User: How can a nanobody grip a site that mixes exposed aromatic rings, charged side chains and bare backbone? The target is proteinase inhibitor I78 from Conidiobolus coronatus.

Target: MVSADNYQNLVGKTLIKAGQESSVQKTDNHVLESELPKPSRVEEPGSMYTFDFVEERLRVKVDENGVIKSVMNG

Starting nanobody: QVQLQESGGGLVQAGGSLRLSCAASGNIRSIDAMGWYRQAPGKEREFVAGINDEGNTEYADSVKGRFTISRDNAKNTVYLQMNSLKPEDTAVYYCAVLAAPPDSPYHLSIYWGQGTQVTVSS

Co-folded model of the target and the binder:
């Protein structure tokens, strides 16, 4: 089970989407989508969802610039 | 503990309107989403409408244009305005809330109301 308690240090870092790794050199301020624990879901601003609650899933919400705003289990 | 108090159901003639309310109270640090499901006799519970913490809304195709979801963040309350009701809308309507308590602030759980009956006569 992936616990969001252990990933709060990701808040404020910039998420780099799979397929876009070549556009940046990874630093301490970046997190690759491929490095997120599984199961996980990256949630963009304005996303719609249907309460598809999964207790063990890591939900990583980002802003318009890809900066991680919150990390939750759900 | 988290309590959901639903109200606003009842019997209405086809073409009429009802407004459902659901107030969440208790041990809540944050609410990620609020919404409504419904279940007609002999059918599975189905999604009706939802609203997230950013104010984005989602509706089942069968209710688009007739139902409007809204929330009052100060009261932790979600509303469903149901217009142009049809006999097919007859069901028990359940409030659903996705929330985290103060002692597990990063762990969402889903909470369900007891359900309120909506009956639409022809």
């Amino acid at each position: 089970m992936v616990s969001a308690d252990n990933y709060q240090n990701l808040v404020g870092k910039t998420l780099i989407k799979a397929g876009q790794e070549s556009s940046v050199q990874k630093t301490d301020n970046h997190v690759l989508e491929s490095e997120l624990p599984k199961p996980s879901r990256v949630e963009e601003p304005g996303s719609m969802y249907t309460f598809d609650f999964v207790e063990e899933r890591l939900r990583v919400k980002v802003d318009e610039n890809g900066v991680i705003k919150s990390v939750m289990n759900g | 503990q988290v309590q959901l108090q639903e109200s606003g159901g009842g019997l209405v003639q086809a073409g009429g309107s009802l407004r459902l309310s659901c107030a969440a109270s208790g041990n809540i640090r944050s609410i990620d989403a609020m919404g409504w499901y419904r279940q007609a006799p002999g059918k599975e519970r189905e999604f009706v409408a939802g609203i997230n913490d950013e104010g984005n809304t989602e509706y089942a195709d069968s209710v688009k244009g007739r139902f409007t979801i809204s929330r009052d963040n100060a009261k932790n309350t979600v509303y469903l305005q149901m217009n142009s009701l049809k006999p097919e809308d007859t069901a028990v309507y359940y409030c659903a809330v996705l929330a985290a308590p103060p002692d597990s602030p990063y762990h969402l759980s889903i909470y369900w109301g007891q359900g309120t009956q909506v009956t639409v006569s022809s």

Expert: It has to cover the rings while finding partners for the polar groups. Every structure and binding effect here is a computed prediction, not a measurement. Numbering is sequential along each chain, with no antibody scheme.

Initially, binder A33, Y37, A96, L98 and I110 cover target F51 and F53, while binder D32 and D53 pair with basic residues. CDR2 meets the target's G46–M48 loop, and CDR3 runs alongside its N73.

User: What does a first step with binder mutations E54S, T57L and H107S do?

Expert: It scores below the start. In CDR2, S54 drops the hydrogen bond to target G46's backbone, and L57 remains peripheral. In CDR3, S107 seems too short to keep histidine's bonds to target D5 and N73.

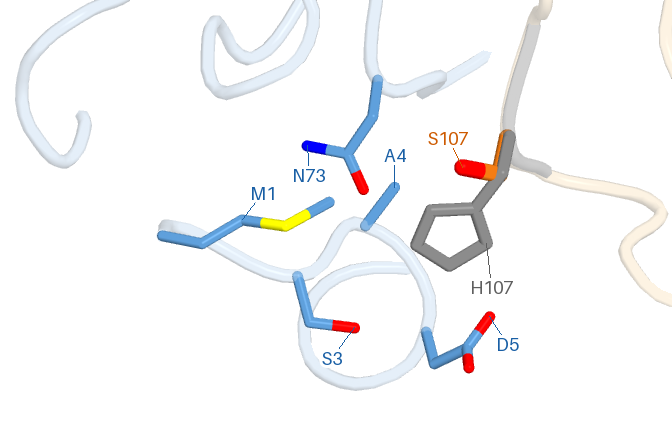
H107S near target D5 and N73, with the old side chain gray, the new one orange and target residues blue. In every panel, a dashed line is a polar contact in that particular model; only those that persist from model to model count as bonds in the text.

User: And D32S, G35L and S109V?

Expert: They are predicted to diminish binding. L35 in CDR1 reaches target F51 and V109 only grazes target F53, but neutral S32 gives up the salt bridges to target R59 and K61, a plausible cost.

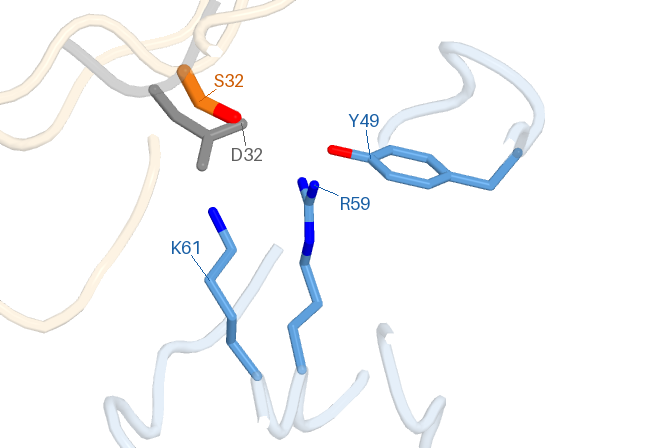
D32S near target R59 and K61.

User: How about A33Y, L98R and H107R?

Expert: That step scores far below the start. No reliable pose emerges, so any explanation is tentative: a bulky tyrosine and a charged arginine replace nonpolar contacts with target F51 and F53, while H107's polar contacts also face change.

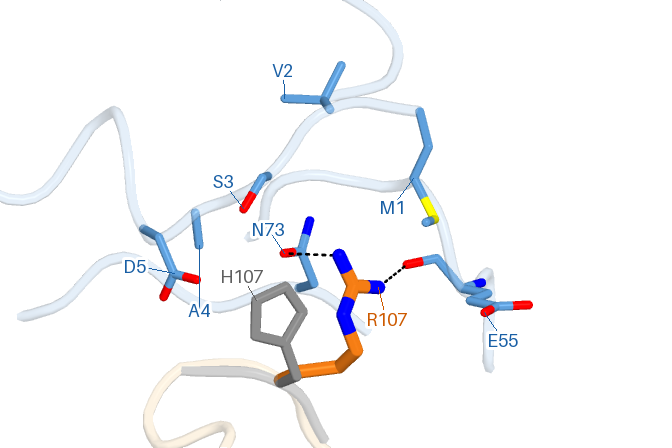
H107R near target D5, E55 and N73.

User: D53E, E54I and Y106M?

Expert: The combination is predicted to be damaging, and its placement is uncertain. The original residues paired with target K61, bonded to target G46 and rested on target D5 and Q8, respectively. Which change matters is unclear.

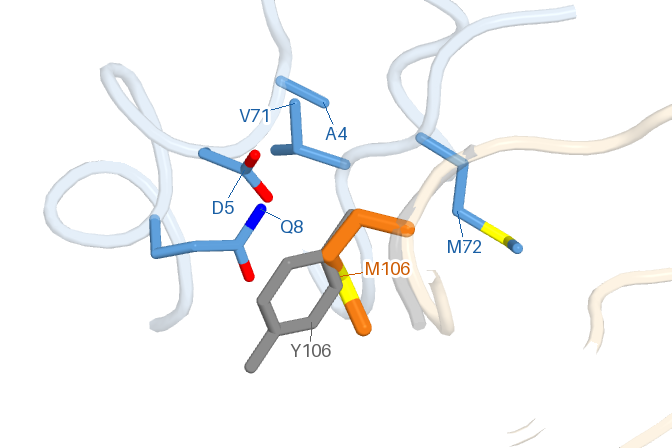
Y106M near target D5 and Q8.

User: What follows from D32T, G35V and H107Y?

Expert: They are predicted to diminish binding sharply, with no trustworthy pose. Threonine lacks the charge that suited target R59 and K61, and tyrosine may fit poorly where histidine bonded to target D5.

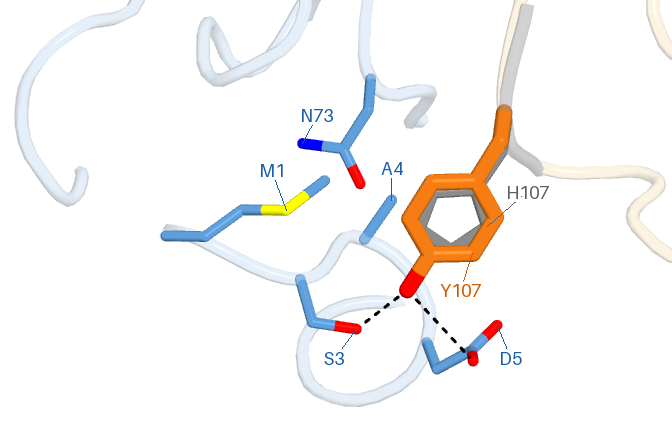
H107Y near target D5 and N73.

User: Take N52W, N56L and Y106Q.

Expert: These score far below the start, and the binding geometry is unresolved. Tryptophan and leucine may crowd the target's G46–S47 stretch, which both asparagines touched, while Y106Q removes a ring from target D5 and Q8.

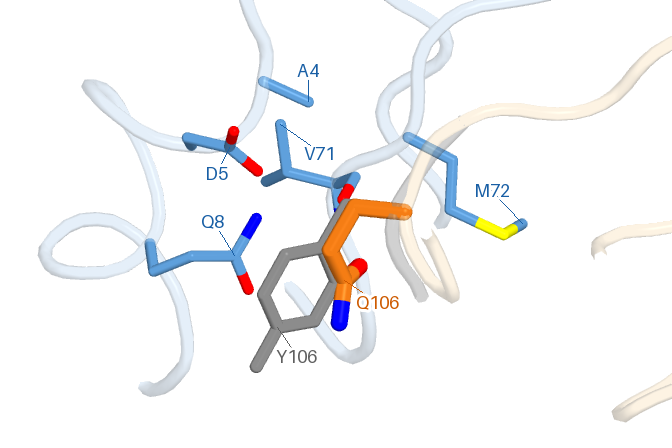
Y106Q near target D5 and Q8.

User: What about P101L, D103Y and S104R?

Expert: They are predicted to be tolerated, scoring about level with the start. These CDR3 positions make no lasting target contact before or after, which probably explains it. The start remains the best design so far.

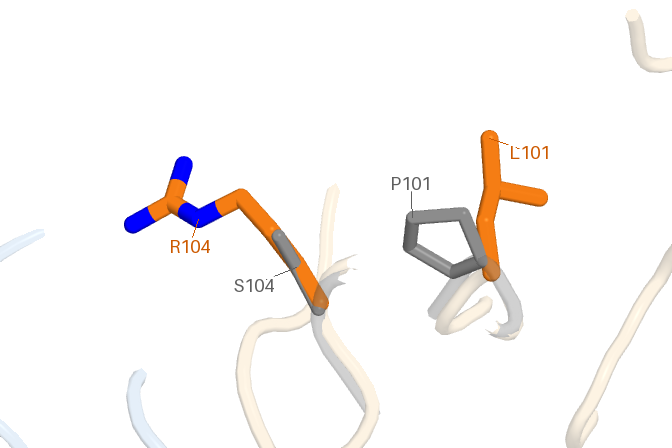
S104R and P101L, with no target residue close enough to draw.

User: G35L, T57I and Y106L?

Expert: This step scores below the start. L35 meets target F51, I57 brushes it, and L106 retains the backbone bond to target N73. However, CDR2 loses its bonds to target G46 and S47, perhaps outweighing the added packing.

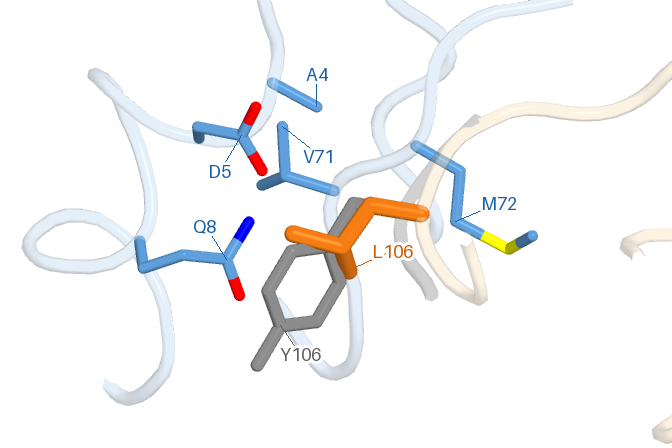
Y106L near target A4, D5 and Q8.

User: How do N56G, L98R and I110D fare?

Expert: They are predicted to be severely damaging. There is no dependable pose, but the chemistry suggests a reason: charges replace the hydrophobic CDR3 side chains covering target F51 and F53. Glycine also removes the side chain beside target G46.

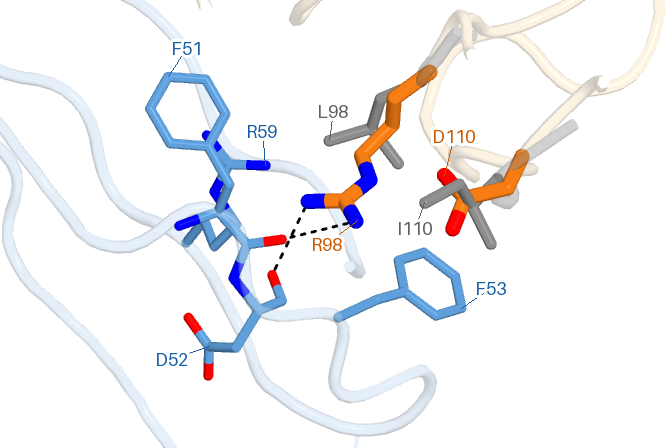
L98R and I110D near target F51 and F53.

User: And L98M, H107R and I110L?

Expert: Together they are predicted to boost binding, giving a new best design so far. Flexible M98 touches both target F51 and F53, as does L110. R107 keeps a bond to target N73 and trades target D5 for the backbone of target E55. H107R also appeared with A33Y and L98R, so those companions probably caused that earlier drop.

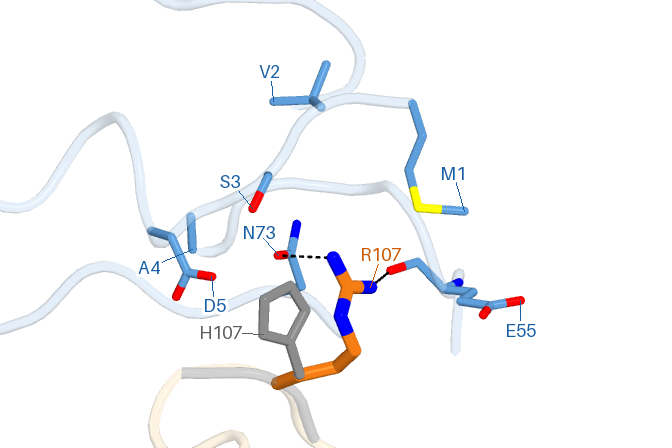
H107R near target D5, E55 and N73.

User: From there, what do M98L, R107H and L110N do?

Expert: They score far below the best design so far. The reversions restore the original side chains, while polar N110 keeps target F53 but loses F51. That suggests position 110 needs a hydrophobic group, though the reversions may contribute.

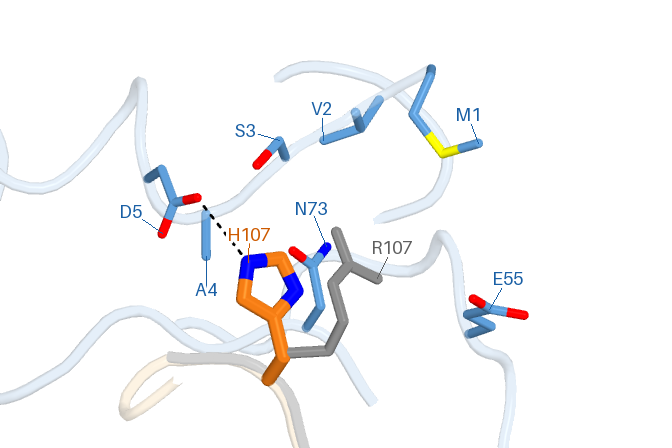
R107H near target D5, E55 and N73.

User: D53S, A96D and Y106N?

Expert: The set is predicted to diminish binding. N106 gains a hydrogen bond to target D5 but sheds tyrosine's packing. S53 forfeits the salt bridge to target K61, and charged D96 leaves target F51.

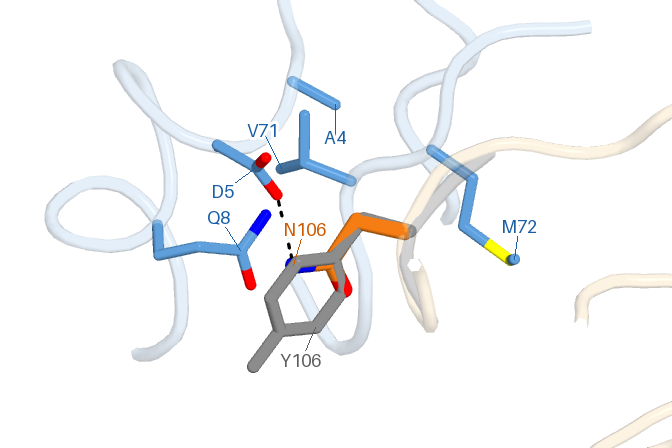
Y106N near target D5, Q8 and M72.

User: What happens with A33V, I51V and N56Q?

Expert: They score below the best design so far. V33 still contacts target F51, V51 remains marginal, and Q56 extends to target M48. Binder L110 loses target F53, but these modest shifts offer no clear explanation.

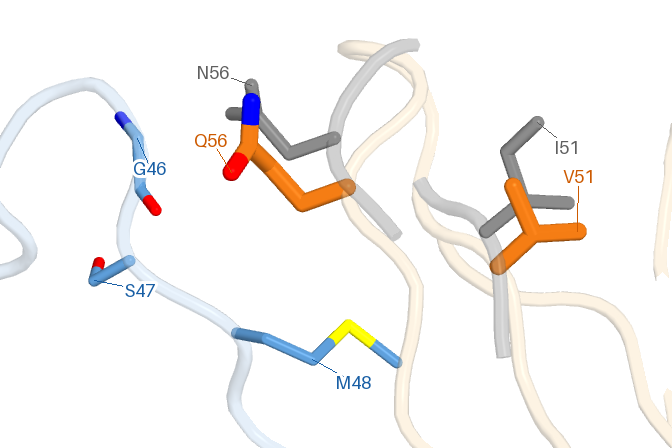
N56Q and I51V near target G46, S47 and M48.

User: How about A33S, G35I and Y106H?

Expert: This step is predicted to be advantageous, and all three mutations carry forward. S33 stays against target F51, and I35 adds packing where glycine offered almost none. H106 keeps a ring and the backbone bond to target N73, while adding hydrogen bonds to target D5 and Q8. The credit cannot be divided.

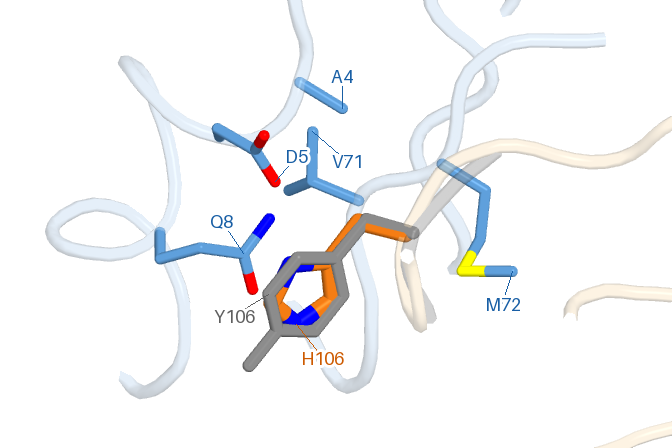
Y106H near target D5, Q8 and M72.

User: Next, R29Y, I35G and H106Y?

Expert: They score far below the new best design so far. Position 29 stays off the target, G35 loses most contact with target F51, and Y106 loses the bonds to target D5 and Q8. This points to I35, H106 or both as valuable, since S33 is still present.

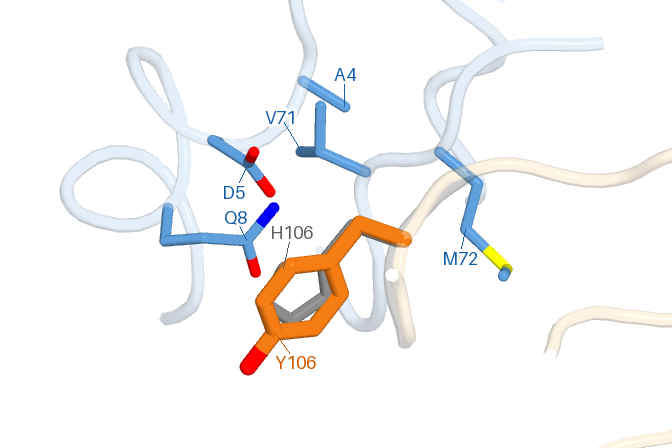
H106Y near target D5 and Q8.

User: M98Q, H106F and L110D?

Expert: These are predicted to diminish binding greatly. Q98 gains bonds to target R59 and the backbone of target F51 and D52. Yet F106 cannot hydrogen-bond through its ring, and D110 puts a charge against target F53, which probably costs more.

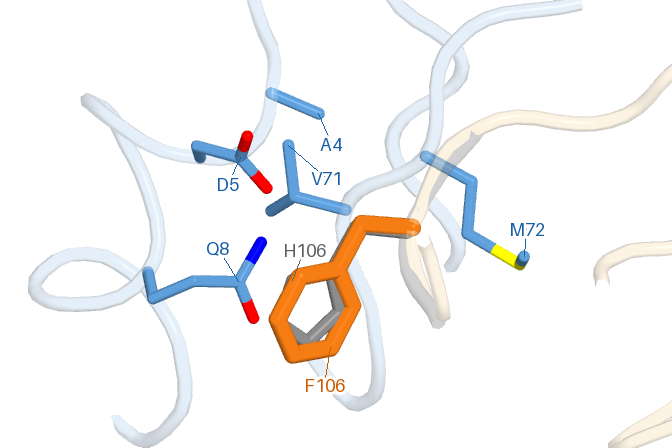
H106F near target D5 and Q8.

User: And D32W, M98V and R107Y?

Expert: The step is predicted to be highly damaging, and no convincing pose is found. Tryptophan cannot form salt bridges with target R59 and K61, valine has less reach toward target F53, and tyrosine may miss arginine's bond to target E55.

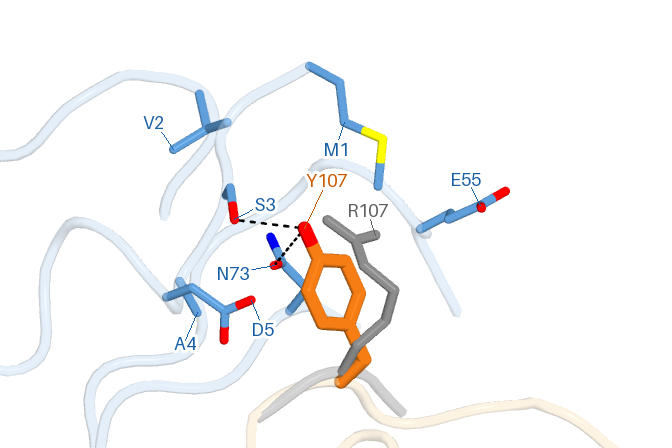
R107Y near target E55 and N73.

User: Which design is best overall, and what does this target want?

Expert: The design carrying A33S, G35I, L98M, Y106H, H107R and I110L scores far above the start, with a moderately confident predicted interface.

Final nanobody: QVQLQESGGGLVQAGGSLRLSCAASGNIRSIDSMIWYRQAPGKEREFVAGINDEGNTEYADSVKGRFTISRDNAKNTVYLQMNSLKPEDTAVYYCAVMAAPPDSPHRLSLYWGQGTQVTVSS

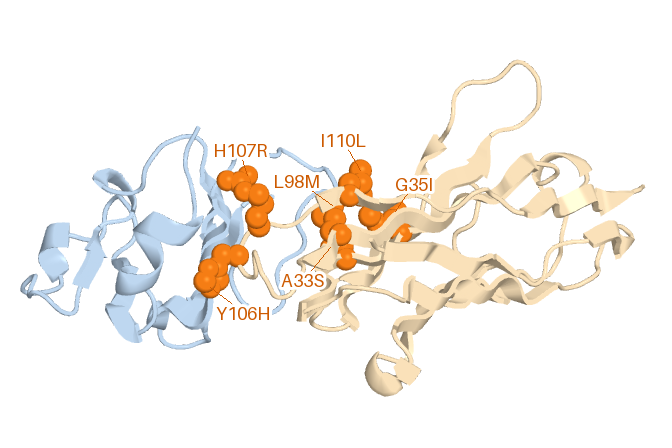
The final complex, with the target pale blue, the binder pale orange and side chains differing from the start as orange spheres.

The predictions favor hydrophobic cover for the target's rings: binder I35 and framework F47 on F51, beside a small residue at 33, and binder M98 and L110 on F53. They favor aspartate at binder 32 and 53, facing the target's R59–K61 patch, and polar CDR2 residues along its G46–M48 loop. In CDR3, they favor H106 for hydrogen bonds to target D5 and Q8, R107 for target E55 and N73, and backbone pairing from binder 106 and 108 to target N73.

Because mutations came in groups, individual preferences remain inferences. The predictions argue against neutralizing those aspartates, placing serine or tyrosine at binder 107, or putting charged or polar groups at binder 96, 98 and 110 beside the target's rings.